# Nanobody Design Against a DUF6197 Family Protein from *Nonomuraea*

Target sequence: MTTLDHHTIRKDAADTLRRLGWHQGNYIAKGPARTRSYRSVCMVEALGRAAGLPPAALGRSKCPAENMIVQWNAAQDLMIEIAAALGYDPGRGLNPRGFLTNWNDTKGRTFGEVLGALEGGGSA

Starting nanobody, numbered sequentially like the target: QVQLVESGGGLVQPGGSLRLSCAASRSILGSLNVGWYRQAPGKERESVASHLGTIYTYYADSVKGRFTISRDNAKNTVYLQMNSLKPEDTAVYYCTTDDDSGYGLSWGQGTQVTVSS

All structures and binding outcomes described here were predicted computationally, and none was measured.

## 1. Y58E

In the binder's CDR2, Tyr58 rested against target Pro90. Carrying Y58E, the binder was predicted to bind far less readily. No reliable complex emerged, perhaps because a charged glutamate could not replace an aromatic face against the proline ring.

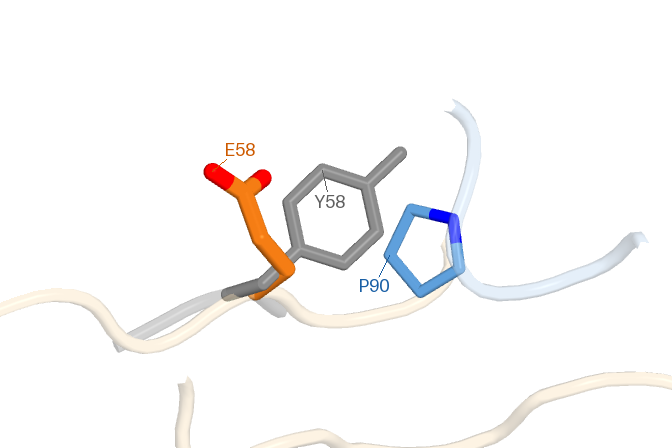
Y58E beside target Pro90, with the old side chain gray, the new one orange and the target blue. Throughout, dashed lines are the polar contacts of just the one model drawn; only those that persist from model to model count as bonds in the text.

## 2. N33K

Binder Asn33, in CDR1, only grazed target Tyr88, Leu94 and Pro96. N33K appeared beneficial to predicted binding and gave a new incumbent, the best design so far. Lys33 hydrogen-bonded to Tyr88 and the backbones of Pro90 and Gly93, while binder Gly104 gained a backbone bond to target Asn95. The longer side chain probably brought its amine within reach of the target loop's carbonyls.

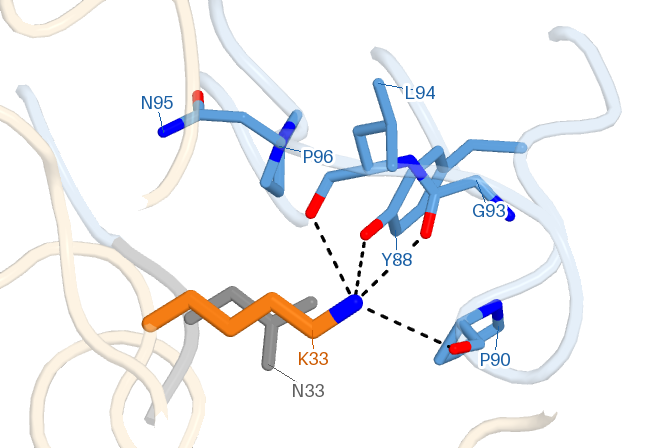
N33K with target Tyr88, Pro90 and Gly93 to Pro96.

## 3. L52I+Y56E

In CDR2, Leu52 contacted target Ile80 and Pro90, and Tyr56 lay against Ile80. Predicted binding went down with L52I+Y56E, and the incumbent stood. Ile52 kept both contacts and added Pro96, but Glu56 merely brushed Pro90. Exchanging a ring for a negative charge near target Asp77 and Glu81 was a plausible cause, although the mutations were not separated.

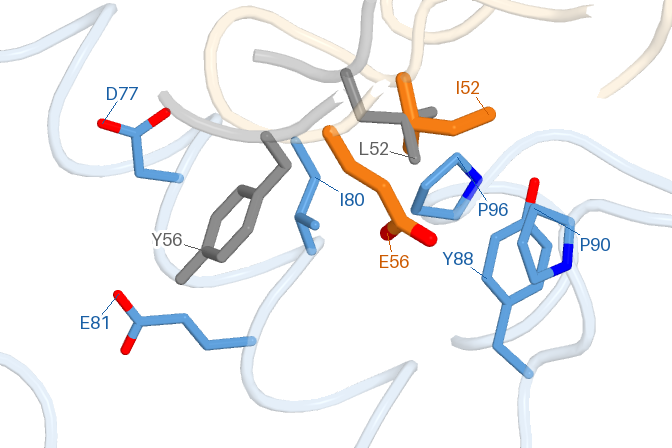
L52I+Y56E with target Asp77, Ile80, Glu81, Pro90 and Pro96.

## 4. L52F+S101G

Binder Leu52 sat against target Ile80 and Pro90, whereas Ser101 in CDR3 scarcely met target Gly59. With L52F+S101G included, the binder was expected to underperform the incumbent. Phe52 extended its packing to Tyr88 and Pro96, and Gly101 remained peripheral. The added contacts did not explain the decline.

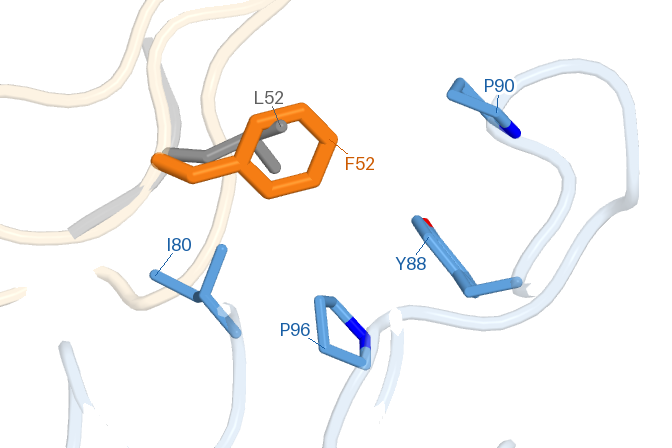
L52F with target Ile80, Tyr88, Pro90 and Pro96.

## 5. Y58D+S101Q

Binder Tyr58 covered target Pro90 and Gly91, and Ser101 lay at the fringe, by target Gly59. Given Y58D+S101Q, the binder was modelled as binding much less readily, with no dependable pose. The resemblance to Y58E suggested that replacing the ring with an acid was again costly, though Gln101 may have contributed.

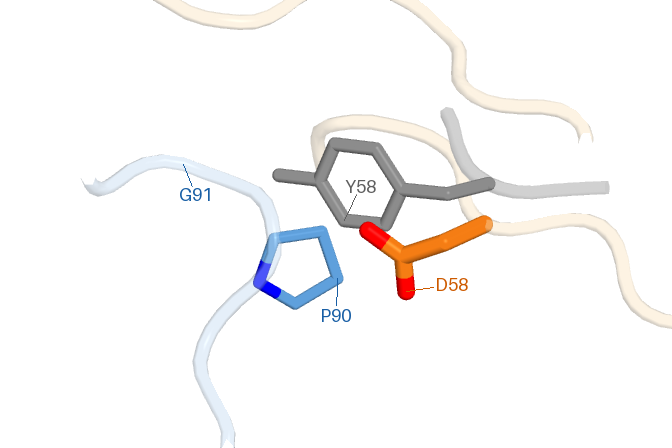
Y58D with target Pro90 and Gly91.

## 6. L32S+Y103D

Leu32 in CDR1 nestled among target Gln76, Met79, Ile80 and Asn95 to Arg97. Tyr103 in CDR3 touched target Gly98 and hydrogen-bonded to Asn102. L32S+Y103D appeared to benefit computed binding, and both mutations entered the incumbent. Ser32 hydrogen-bonded to Asn95 and retained Pro96, while Asp103 lay against Arg97. An acid beside that arginine may have been favorable, but neither mutation could be credited alone.

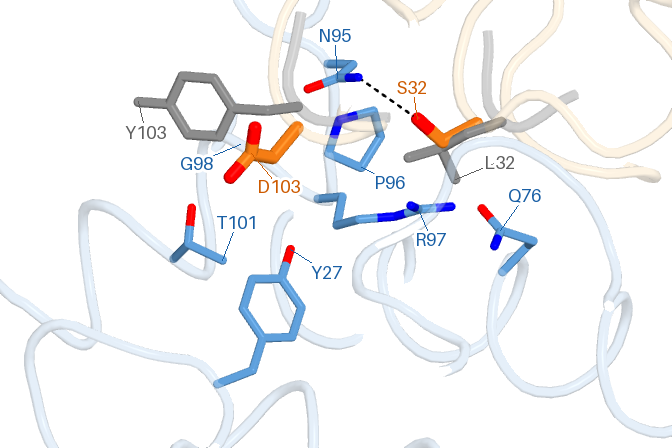
L32S+Y103D with target Gln76 and Asn95 to Gly98.

## 7. L105F

Leu105 in CDR3 lay along target Gly93, Leu94 and Asn95. Under L105F, predicted binding stayed put, as did the incumbent. Phe105 covered the same residues, suggesting that either large hydrophobic group served. Elsewhere, binder Asp100 gained hydrogen bonds to target Ser61, while Ser32 lost its bond to target Asn95.

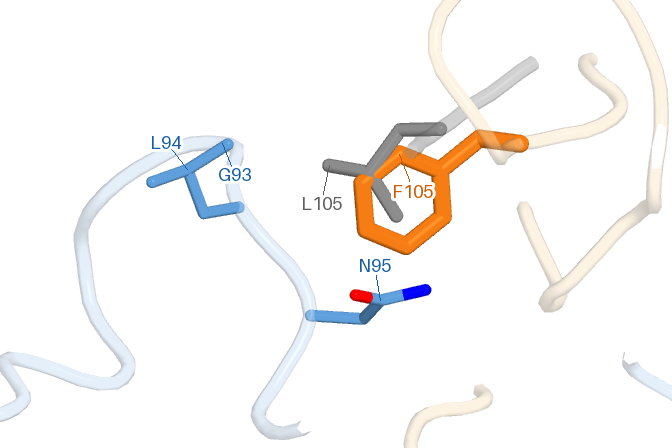
L105F with target Gly93, Leu94 and Asn95.

## 8. D98W+G104P

In CDR3, both Asp98 and the backbone of Gly104 hydrogen-bonded to target Asn95. A binder containing D98W+G104P was predicted to fall far short of the incumbent, and no trustworthy pose was found. Tryptophan removed a carboxylate and added bulk, while proline removed a backbone NH and restricted the loop. Either could have disrupted the pairing with Asn95.

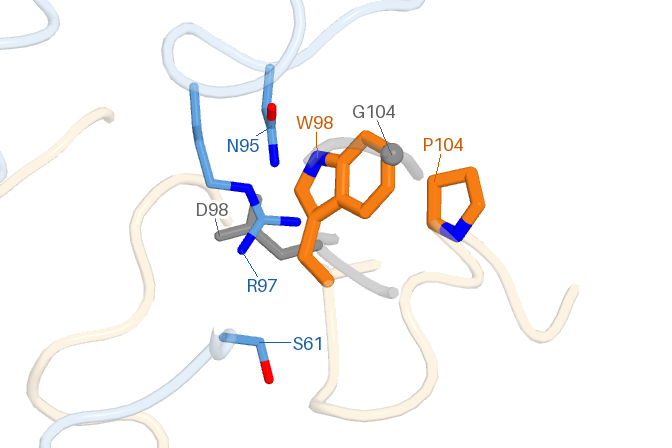
D98W+G104P with target Ser61, Asn95 and Arg97.

## 9. L105N

Binder Leu105 again started against target Gly93 to Asn95. With L105N, the binder was expected to engage the target far less readily. Asn105 made no lasting contact, and binder Ser32 lost its hold on target Asn95 and Pro96. Since phenylalanine had been tolerated, the position seemed to need a sizeable nonpolar surface.

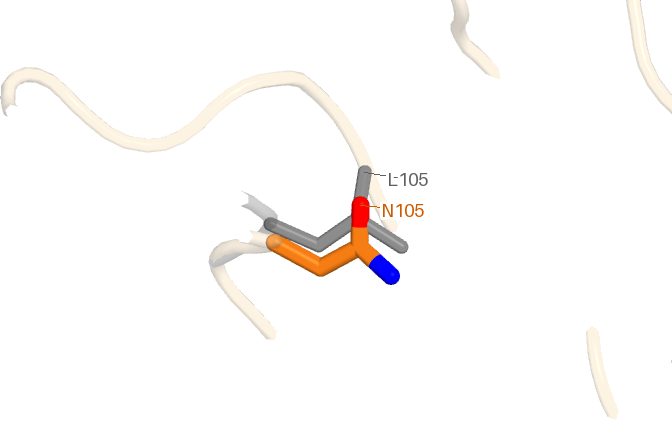
L105N, with the old binder laid onto the new pose and no target residue near enough to draw.

## 10. S32L+I55K

Binder Ser32 bonded to target Asn95 and touched Pro96, while Ile55 in CDR2 contacted target Asp77. S32L+I55K appeared advantageous for predicted binding and produced the next incumbent. The restored Leu32 regained Gln76, Met79, Ile80 and Arg97, and Lys55 stayed against Asp77 without a modelled salt bridge. Fuller hydrophobic packing, complementary charge or both could have been responsible. The reversal also raised the possibility that trial 6 had improved despite Ser32.

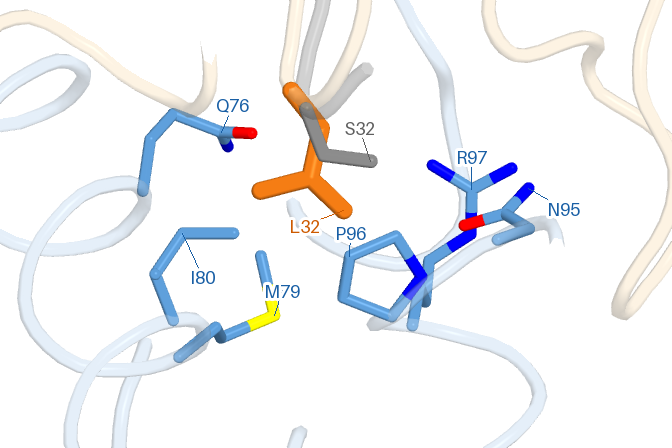
S32L with target Gln76, Met79, Ile80 and Asn95 to Arg97.

## 11. D103L+L105A

Binder Asp103 now touched target Gly98 and hydrogen-bonded to Asn102, and Leu105 met target Leu94. Computed binding declined with D103L+L105A, leaving the incumbent in place. Leu103 lay against Arg97 without the Asn102 bond, and Ala105 had no persistent partner. This agreed with a need for hydrophobic bulk at position 105, although losing the acid may also have mattered.

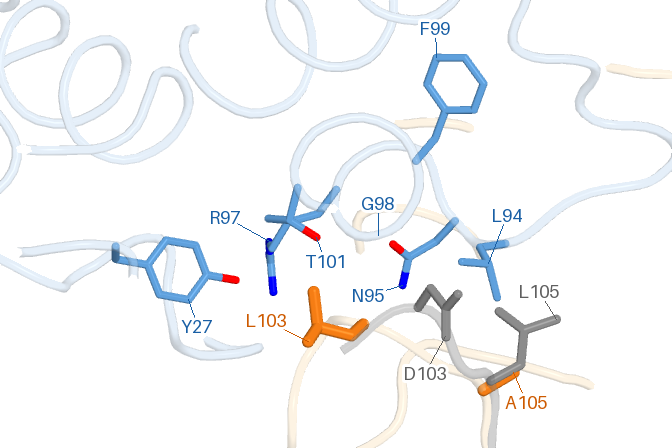
D103L+L105A with target Leu94, Asn95 and Arg97 to Phe99.

## 12. S101G

Binder Ser101 made only glancing contact with target Arg97. With S101G, the binder was expected to track the incumbent closely, and the mutation was not retained. Gly101 formed a backbone hydrogen bond with target Gly59, to no evident advantage. The serine seemed dispensable, which tentatively implicated Phe52 in trial 4.

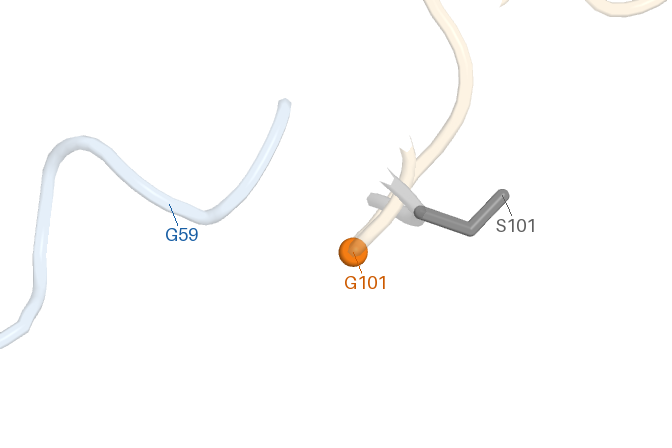
S101G near target Gly59, with the old binder laid onto the new pose.

## 13. S101G+L105F

Binder Ser101 skirted target Arg97, and Leu105 leaned on target Leu94. Bearing S101G+L105F, the binder was predicted to bind about as before, so the incumbent remained. Gly101 had no stable contact, while Phe105 spanned Gly93 to Asn95. Two individually neutral mutations thus stayed neutral together.

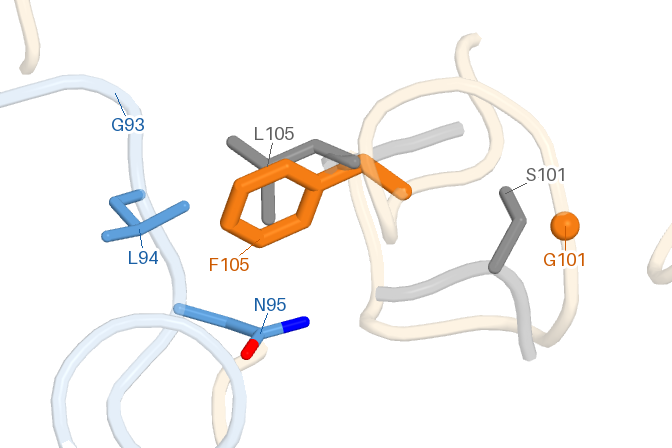
S101G+L105F with target Gly93, Leu94 and Asn95.

## 14. G30N+G53T

Gly30 in CDR1 bonded through its backbone to target Trp72, and Gly53 in CDR2 lightly touched target Asp77 and Ile80. G30N+G53T appeared strongly detrimental to predicted binding and was discarded. Asn30 added a backbone bond to Gln76, and Thr53 packed against Gln76 and Ile80 and bonded to Asp77. However, binder Arg26, Leu29 and Lys33 lost contacts with target Ser61, Ile69 and Gly93, respectively. Side chains at one or both glycine positions may have displaced the loops.

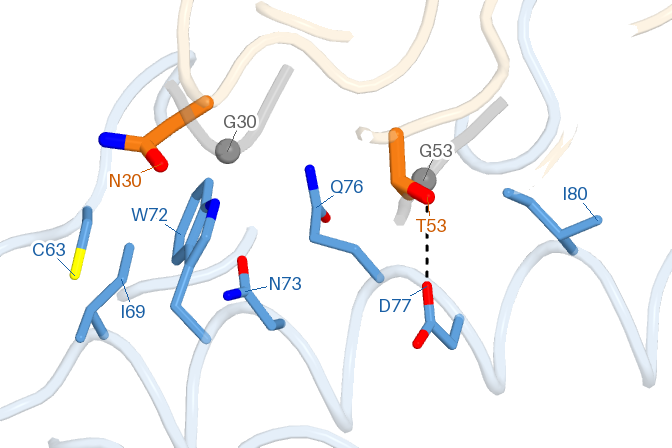
G30N+G53T with target Ile69, Trp72, Gln76, Asp77 and Ile80.

## 15. D100S

Asp100 in CDR3 hydrogen-bonded to the side chain and backbone of target Ser61. Predicted binding fell with D100S, and the incumbent was kept. Ser100 hardly reached Ser61, probably because its short hydroxyl could not reproduce the carboxylate's bonds. New contacts elsewhere did not compensate.

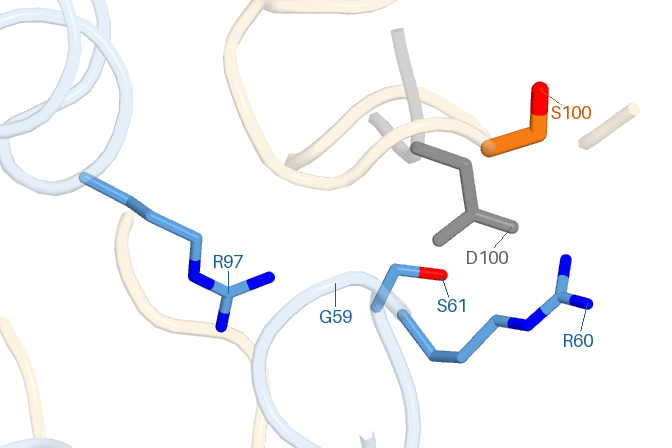
D100S with target Gly59, Arg60, Ser61 and Arg97.

## What the target wants from a binder

The best design came from trial 10 and differed from the start by N33K+I55K+Y103D. It was predicted to bind far better, with a confidently modelled interface.

Final sequence: QVQLVESGGGLVQPGGSLRLSCAASRSILGSLKVGWYRQAPGKERESVASHLGTKYTYYADSVKGRFTISRDNAKNTVYLQMNSLKPEDTAVYYCTTDDDSGDGLSWGQGTQVTVSS

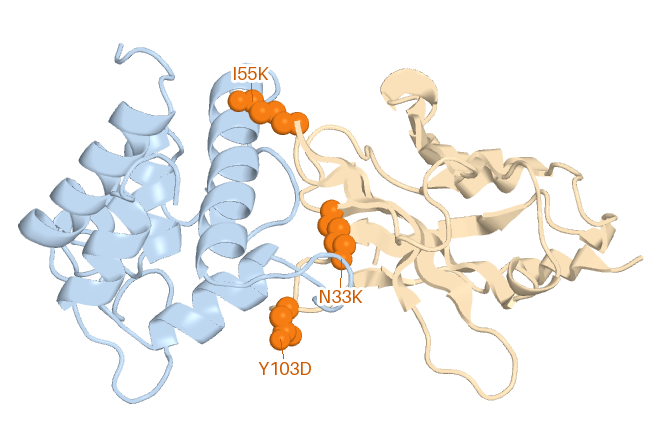
The final complex, with the target pale blue, the binder pale orange and side chains differing from the start as orange spheres.

Along the target's Tyr88 to Asn95 loop, the predictions favored a long hydrogen-bond donor at binder position 33, tyrosine at 58 over Pro90, and leucine or phenylalanine at 105 against Leu94. Around target Ile80, they favored Leu32, Leu52 and Tyr56, with Lys55 beside Asp77. In CDR3, the favored design placed Asp100 at target Ser61, Asp98 in a salt bridge with Arg97, Asp103 at Asn102 and the Gly104 backbone at Asn95. Only the preferences at 33, 58, 100 and 105 rested on single mutations, as did the tolerance for glycine at 101.

The predictions disfavored acids at binder position 58, asparagine at 105 and serine at 100. On the weaker evidence of paired mutations, they also argued against an acid at 56, extra bulk at 52 or 98, alanine at 105, and replacing the glycines at 30, 53 and 104.